Biochemist: How does a small helical protein grip a surface where greasy side chains lie among charged groups and exposed backbone? It has to bury the hydrocarbon without stranding polar atoms away from water. Our target is an ABC transporter domain-containing protein from Corynebacterium, and our design is a 69-residue minibinder.

The target sequence: MHPNRGAAEVILLDNADVGRADTPLIRSVTLSVEPGCLIRLVGKNGVGKTTLLHTILGYLPLLGGARGPELPAPATTEHQAMFGYMPSMVPRLPSLTLPQWLDALAVGYRRERSEIQEIWDAIGGRALPTTMLDQLSSGNLRKALFTSACAIQRELLVLDEPFDEVDNEGQSAMARIIEQQRAAGAAVIVVSHREIAQLLDVDTTYEISEEHLHVVP

The starting binder: MSEEEDEEERILKAFKRLLKFLKEFFDFDPFDEYEEELDSGEPPTPDDVLLLLDLIAFAYILFSEEKGD

Backbone model:
Amino acid sequence: MHPNRGAAEVILLDNADVGRADTPLIRSVTLSVEPGCLIRLVGKNGVGKTTLLHTILGYLPLLGGARGPELPAPATTEHQAMFGYMPSMVPRLPSLTLPQWLDALAVGYRRERSEIQEIWDAIGGRALPTTMLDQLSSGNLRKALFTSACAIQRELLVLDEPFDEVDNEGQSAMARIIEQQRAAGAAVIVVSHREIAQLLDVDTTYEISEEHLHVVP
Amino acid sequence: MSEEEDEEERILKAFKRLLKFLKEFFDFDPFDEYEEELDSGEPPTPDDVLLLLDLIAFAYILFSEEKGD
Repeated sequence: MHPNRGAAEVILLDNADVGRADTPLIRSVTLSVEPGCLIRLVGKNGVGKTTLLHTILGYLPLLGGARGPELPAPATTEHQAMFGYMPSMVPRLPSLTLPQWLDALAVGYRRERSEIQEIWDAIGGRALPTTMLDQLSSGNLRKALFTSACAIQRELLVLDEPFDEVDNEGQSAMARIIEQQRAAGAAVIVVSHREIAQLLDVDTTYEISEEHLHVVP
Repeated sequence: MSEEEDEEERILKAFKRLLKFLKEFFDFDPFDEYEEELDSGEPPTPDDVLLLLDLIAFAYILFSEEKGD
């Protein structure tokens, strides 16, 4: 049981049509979260999982309906404070070493460098001081992206396949950090094609199918 | 070196590295004018670094949208 249950609900999408350009992928989505809750999102590849996350984050416009009125716009301090985002993959990586990446996170989020390092270390991140981000193993890249998502306490964590390509020790450590964020009030959305109940306490599972979002009993 | 000067240097280094990535990612240089103002104006702040981090995230999304799925 999470301590902040029963606090005010935050509307994410209200009767929203989610998709790309003029092509809807998911129709009439109404979705809300409460502080400390964790929602798992499932569905086949290409059904709109990532598009839904990008729409909630405000990076992609709705085809209809409304984005929650309490959700900040991108490129604002409020958006950065509210959302921690971990994408499933990225097309290109900065020409930075892993320590330089962690430096940038600490600077931007106004955290002590050692606090960011502690997140990286706790999840079992491994890189030599000279290792460039594009030289990281897939697992260590996932850990670097997770460190960014959890660099500060968030109101909403949006995690796309966070456990993929991560070793078991790393998965357990990530799960502990996610649960700490929840205990402090974060709501969490996790896209995962694998069962995660042994790692995270899932409150509600939604499935995208037949162009609609459904609660899975 | 004072702690304030060390911090200012860290901010500047982080900012320049992220800015370089954005220039390379977009294959054009919209930020040359900004760099010149930086050298002659106020130093970058942590909020400036956060802005660049957010722009990198946005660039990833735009790049993914253009490539499909």

Structural biologist: Every structure and outcome here comes from computing and comparing interfaces, not from measurement. The binder meets the target with its first and third helices. Each trial edits the baseline, meaning the best binder so far.

Biochemist: Take arginine 10 to histidine in the first helix, with proline 46 to phenylalanine in the third. The originals touch target Val107 and Arg110, respectively. Is predicted binding better, worse or the same?

Structural biologist: Far worse. No reliable placement of the binder emerges, so contacts offer no explanation, and this pair alone cannot show which edit is responsible.

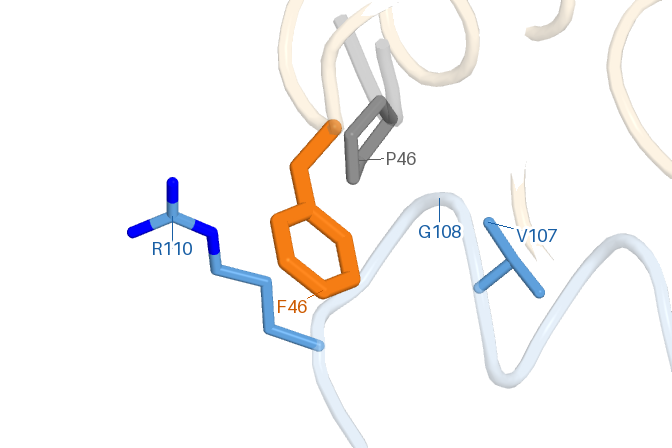
Proline 46 to phenylalanine, with the old side chain gray, the new one orange, and target Val107, Gly108 and Arg110 blue. Throughout, dashed lines are the polar contacts of just the one model drawn; the discussion ignores those that don't recur across predictions.

Biochemist: Binder Leu18 rests on target Ala104, and binder Leu53 on target Trp101. Does leucine 18 to asparagine, with leucine 53 to alanine, make it stickier?

Structural biologist: No, it is predicted to be less sticky, and its position becomes uncertain. Making one leucine polar and shortening the other plausibly removes hydrophobic cover from that target helix.

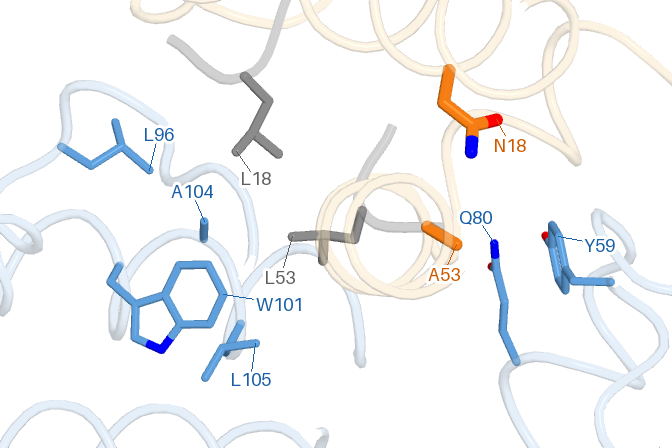
Leucine 18 to asparagine and leucine 53 to alanine, near target Trp101, Ala104 and Leu105.

Biochemist: In the third helix, Tyr60 lies against target Val90, Pro91 and Arg92, hydrogen-bonding to the Arg92 backbone. If built, would tyrosine 60 to phenylalanine beat the baseline?

Structural biologist: Most likely, yes, by prediction, and it becomes the baseline. Phe60 keeps target Val90 and Pro91 but gives up Arg92. Perhaps the hydroxyl's hydrogen bond does not repay the cost of taking it out of water.

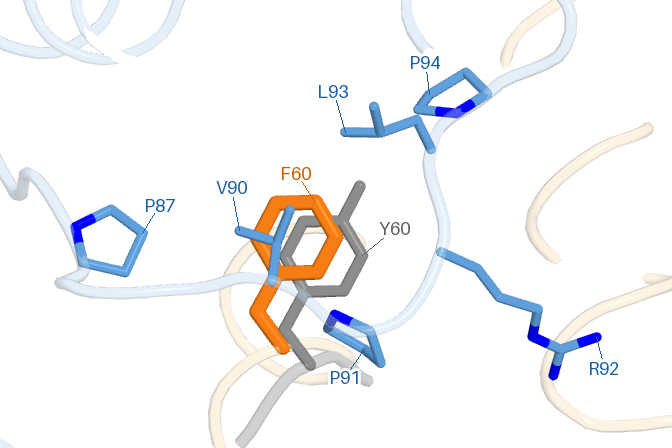
Tyrosine 60 to phenylalanine, beside target Val90, Pro91 and Arg92.

Biochemist: Binder Arg10 leans on target Val107. Can I order arginine 10 to tyrosine without worrying about losing binding?

Structural biologist: No, predicted binding drops sharply, with no dependable arrangement to inspect. A rigid ring may fit poorly where arginine offers a flexible stalk and a charged tip.

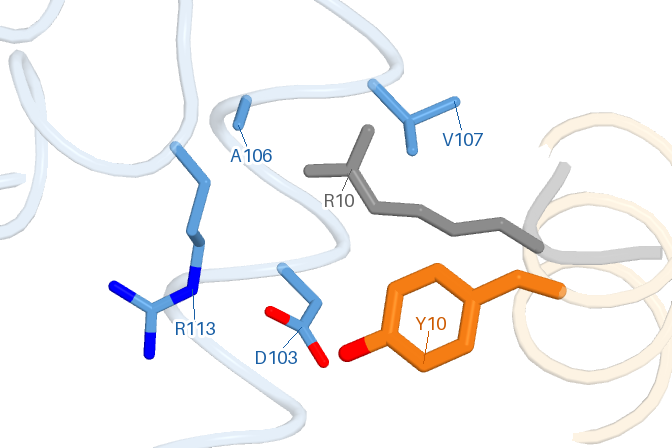
Arginine 10 to tyrosine, overlaid on the earlier design's pose near target Asp103 and Val107.

Biochemist: At that same contact with target Val107, does arginine 10 to histidine alone compromise binding?

Structural biologist: Yes, severely in the prediction, even with binder Pro46 intact. The placement is again unresolved. Both rings fare badly, suggesting that arginine's reach or charge matters, though one valine contact hardly explains so large a loss.

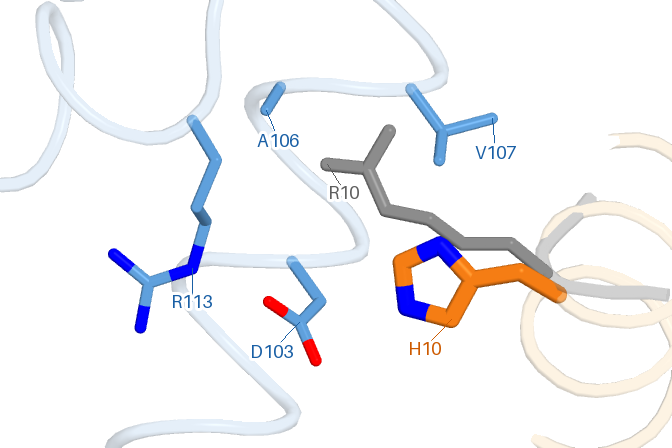
Arginine 10 to histidine, overlaid on the earlier design's pose near target Asp103 and Val107.

Biochemist: Binder Ile11 also touches target Val107, while binder Asp54 hydrogen-bonds to target Tyr59, Gln80 and the Ala75 backbone. How does isoleucine 11 to methionine, with aspartate 54 to methionine, compare with the baseline?

Structural biologist: It is predicted to be far worse, with no trustworthy complex. Methionine cannot reproduce aspartate's hydrogen bonds, a plausible cause, but losing the branched isoleucine could also contribute.

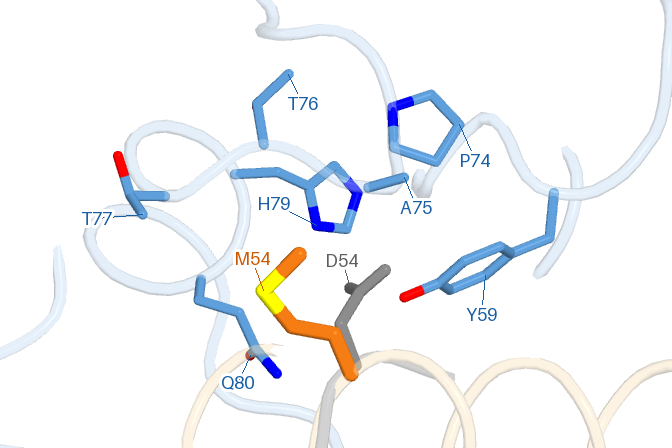
Aspartate 54 to methionine, among target Tyr59, Ala75 and Gln80.

Biochemist: Phe25, in the first helix, covers target Pro91 and Arg92. Does phenylalanine 25 to leucine make the binder stickier?

Structural biologist: No, less sticky, as modelled. Leu25 reaches target Arg92 but misses Pro91. Aromatic faces sit well against proline, and the smaller leucine probably covers this loop less effectively.

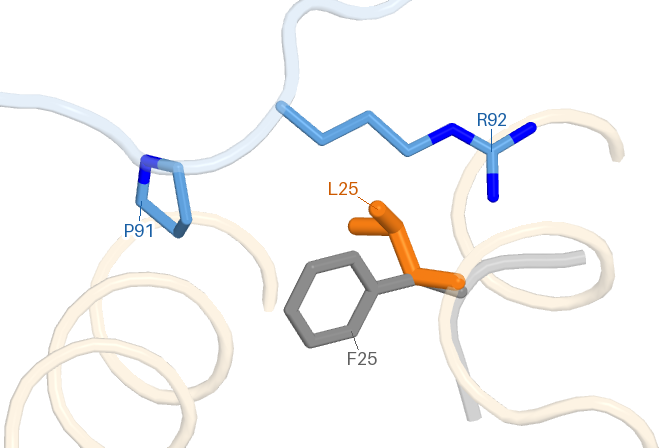
Phenylalanine 25 to leucine, beside target Pro91 and Arg92.

Biochemist: Binder Pro46 sits against target Arg110. Would a proline 46 to glutamate variant beat the baseline?

Structural biologist: Probably not; it is predicted to fall short. Glu46 gains a salt bridge to target Arg110 and touches Val107, so the contacts don't explain the loss. Proline's rigidity may help shape this end of the third helix.

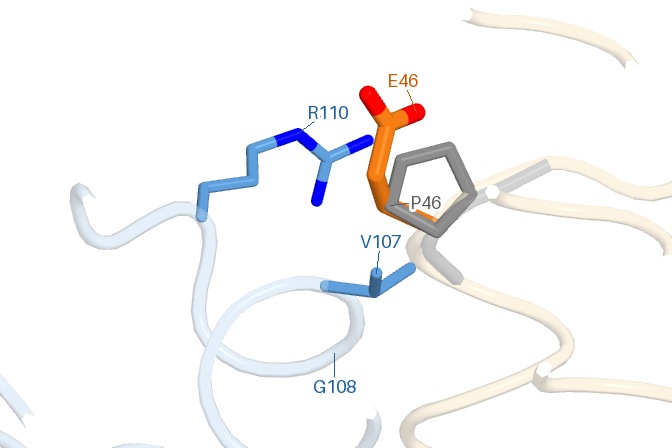
Proline 46 to glutamate, near target Val107 and Arg110.

Biochemist: Binder Phe21 contacts target Arg92, Leu93 and Pro94, and binder Phe58 meets target Tyr59. Can I safely order phenylalanine 21 to tyrosine with phenylalanine 58 to arginine?

Structural biologist: No, binding is expected to drop. Tyr21 keeps target Leu93 and Pro94 and hydrogen-bonds to the Arg92 backbone, while Arg58 still meets target Tyr59. Either edit may put a polar group where a plain ring is cheaper to bury.

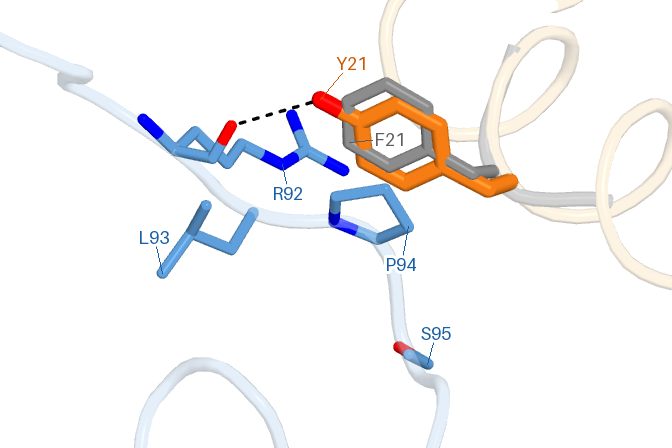
Phenylalanine 21 to tyrosine, beside target Arg92, Leu93 and Pro94.

Biochemist: Along the third helix, Ile61 touches target His54, Tyr59 and Tyr85, and Phe63 touches target Pro91. Does isoleucine 61 to phenylalanine, with phenylalanine 63 to tyrosine, compromise binding?

Structural biologist: No, it's a predicted improvement, and both edits carry forward. Phe61 keeps target His54 and Tyr59 and trades Tyr85 for Leu60, while Tyr63 spreads over target Met89, Val90 and Pro91. Binder Asp54 also switches a hydrogen bond from target Tyr59 to His79. Fuller coverage of both loops may explain the gain, though neither edit can claim it alone.

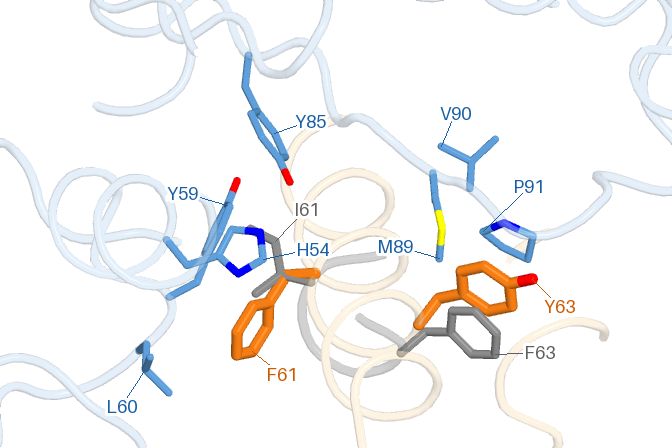
Isoleucine 61 to phenylalanine and phenylalanine 63 to tyrosine, with target His54, Tyr59, Leu60, Met89 and Pro91.

Biochemist: Binder Phe21 now rests on target Leu93 and Pro94, and binder Ala57 on target Tyr85. Is phenylalanine 21 to tryptophan, with alanine 57 to aspartate, better, worse or the same?

Structural biologist: Better, as computed, so this is the new baseline. Trp21 spans target Pro91, Leu93 and Ser95. Asp57 keeps target Tyr85 and hydrogen-bonds to Gln80, while binder Asp54 loses its own bond to that glutamine. Binder Leu18 also reaches target Trp101. The broader ring, the rearranged polar contacts or both could be responsible.

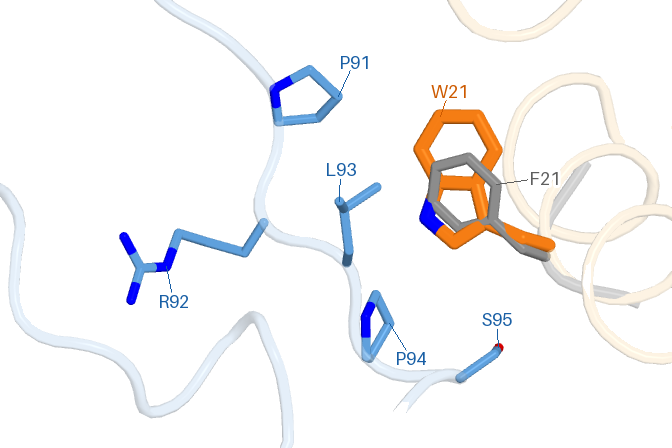
Phenylalanine 21 to tryptophan, beside target Pro91, Leu93 and Ser95.

Biochemist: Binder Ser64 only grazes target Thr50 and His54. Does serine 64 to tyrosine make it stickier?

Structural biologist: No, about equally sticky in the prediction, so serine stays. Tyr64 settles against target Thr50, His54 and Met89, but binder Ile56 loses target Trp101, and binder Glu65 loses its hydrogen bond to target His54. The gains and losses may cancel.

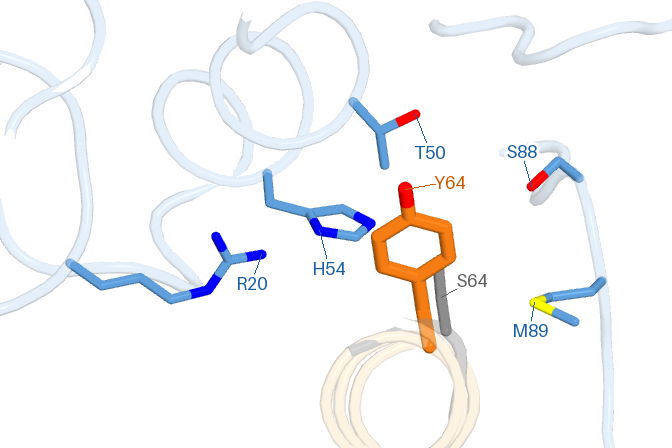
Serine 64 to tyrosine, near target Thr50, His54 and Met89.

Biochemist: Binder Asp54 touches target Gln80 and hydrogen-bonds to His79 and the Ala75 backbone; binder Phe58 lies on target Tyr59. Would aspartate 54 to glutamate, with phenylalanine 58 to glutamate, beat the baseline?

Structural biologist: Probably not; predicted binding is weaker. Glu54 keeps those bonds and adds one to target Tyr59, which Glu58 also touches. However, binder Ala14 loses target Ala104 and Val107, and binder Arg17 loses target Gln100. The longer acid may shift the binder, or glutamate may be a poor substitute for the ring.

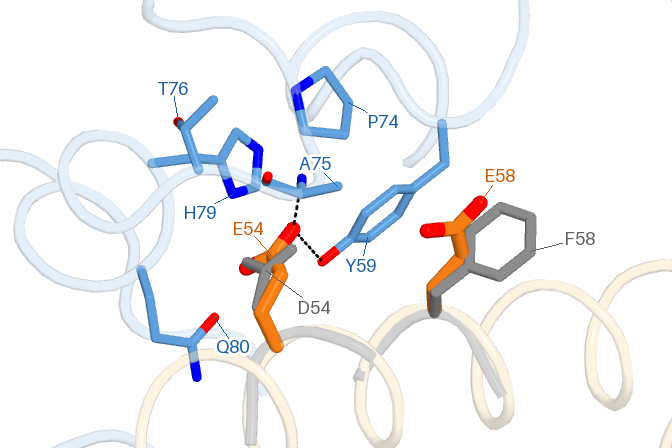
Aspartate 54 to glutamate and phenylalanine 58 to glutamate, with target Tyr59, Ala75, His79 and Gln80.

Biochemist: Binder Trp21 covers target Pro91, Leu93 and Ser95, and binder Tyr63 covers target Met89 through Pro91. Can I order tryptophan 21 to phenylalanine with tyrosine 63 to glutamine without losing binding?

Structural biologist: Yes, binding is expected to hold steady, though neither edit is kept. Phe21 touches target Arg92, Leu93 and Pro94. Gln63 meets target Pro91 and hydrogen-bonds to the Arg92 backbone, perhaps making up for lost aromatic surface.

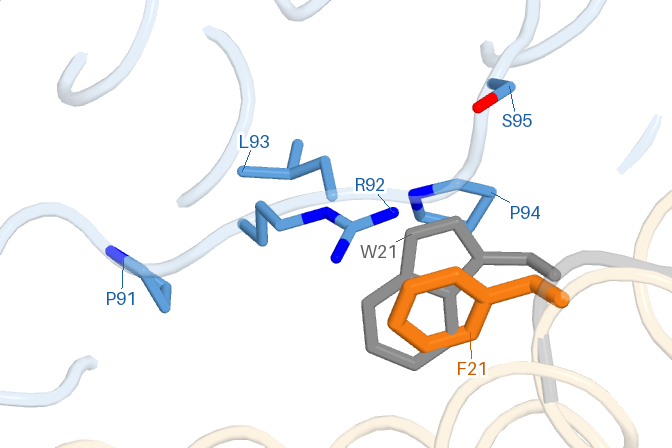
Tryptophan 21 to phenylalanine, along target Pro91 through Ser95.

Biochemist: Binder Arg17 lies against target Leu96 and Gln100. Does arginine 17 to lysine, with the same tryptophan 21 to phenylalanine edit at the target's Pro91 loop, compromise binding?

Structural biologist: Yes, it is predicted to. Lys17 retains only target Leu96, and Phe21 touches target Leu93 and Pro94. Losing target Gln100 may matter, or the smaller ring may cost more without binder Gln63.

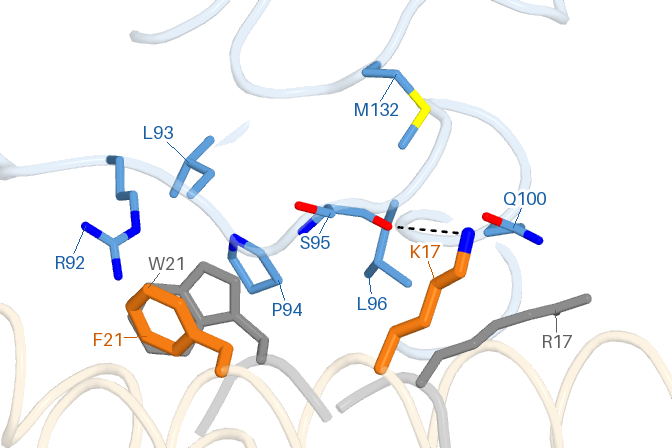
Arginine 17 to lysine and tryptophan 21 to phenylalanine, near target Leu93, Pro94, Leu96 and Gln100.

Biochemist: Consider arginine 17 to glutamine with aspartate 57 to serine. The arginine touches target Leu96 and Gln100; the aspartate bonds to target Gln80 and touches Tyr85. Better, worse or the same?

Structural biologist: About the same, as modelled, so the baseline stands. Gln17 keeps only target Gln100, and Ser57 only the bond to target Gln80, which binder Asp54 now bonds to again. Those contacts may matter more than the two charges.

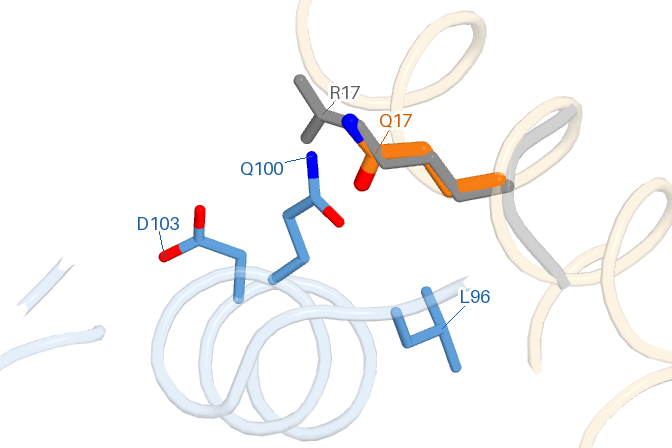
Arginine 17 to glutamine, near target Leu96, Gln100 and Asp103.

Biochemist: Binder Leu53 nestles among target Trp101, Leu105 and Tyr109, and binder Phe60 among target Pro87, Val90, Pro91 and Leu145. Does leucine 53 to methionine, with phenylalanine 60 to tryptophan, make it stickier?

Structural biologist: No, it is predicted to be far less sticky. Trp60 keeps those partners and bonds to the target's Arg92 backbone, but Met53 exchanges target Trp101 and Tyr109 for Ala104. Binder Leu18 loses target Trp101 and Ala104, and binder Ala14 loses target Val107. Either edit could be unsettling the hydrophobic centre of the interface.

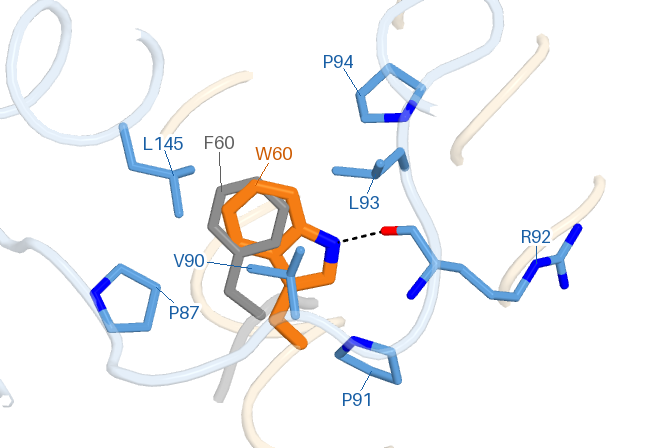
Phenylalanine 60 to tryptophan, among target Pro87, Val90, Pro91, Arg92 and Leu145.

Biochemist: Binder Leu50 contacts target Thr77, Gln80, Gly108 and Tyr109, and binder Leu51 contacts target Thr76 and Thr77. Would leucine 50 to isoleucine, with leucine 51 to valine, beat the baseline?

Structural biologist: Probably not; they are predicted to be about even, and the leucines stay. Ile50 keeps the same partners, while Val51 just brushes target Ala75 and Thr77. Position 51 may be peripheral enough to tolerate trimming.

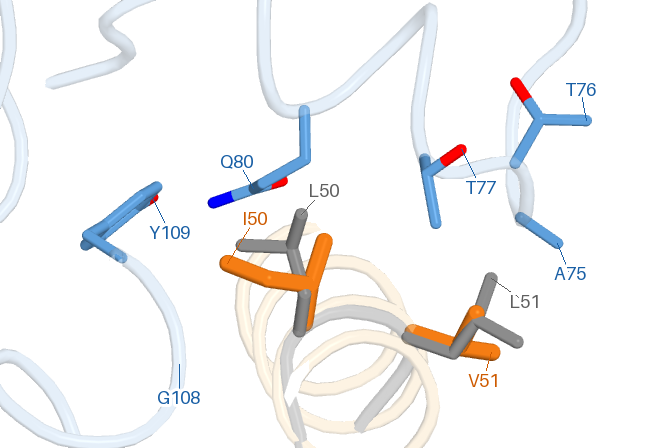
Leucine 50 to isoleucine and leucine 51 to valine, near target Ala75, Thr77, Gln80 and Tyr109.

Biochemist: Which design comes out best overall?

Structural biologist: The one combining tyrosine 60 to phenylalanine, isoleucine 61 to phenylalanine, phenylalanine 63 to tyrosine, phenylalanine 21 to tryptophan and alanine 57 to aspartate. Its predicted binding is far better than the starting design's, and its interface is modelled with confidence.

Its sequence: MSEEEDEEERILKAFKRLLKWLKEFFDFDPFDEYEEELDSGEPPTPDDVLLLLDLIDFAFFLYSEEKGD

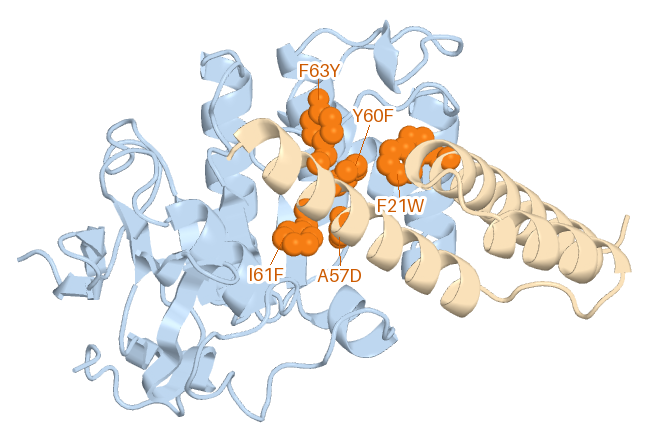
The whole final complex, with the target pale blue, the binder pale orange and side chains that differ from the start as orange spheres.

Biochemist: So what does this target want from a binder?

Structural biologist: The predictions favor hydrophobic cover for the target helix from Trp101 to Tyr109, supplied by binder Ala14, Leu18, Leu50 and Leu53 and flanked by Arg10 and Pro46. They favor aromatic rings at binder positions 21, 25 and 60 around the target's Pro91 loop, with plain phenylalanine at 60. Position 63 takes tyrosine, or glutamine when paired with Phe21. Binder Phe58 and Phe61 cover target Tyr59.

Between these patches, they favor short polar side chains at binder positions 54 and 57, bonding to target His79, Gln80 and the Ala75 backbone. They disfavor histidine or tyrosine at binder position 10, leucine at 25 and glutamate at 46, and paired edits suggest caution with Leu18, Leu53 and Asp54. An added hydrogen bond or salt bridge does not ensure better predicted binding, particularly when existing packing is lost.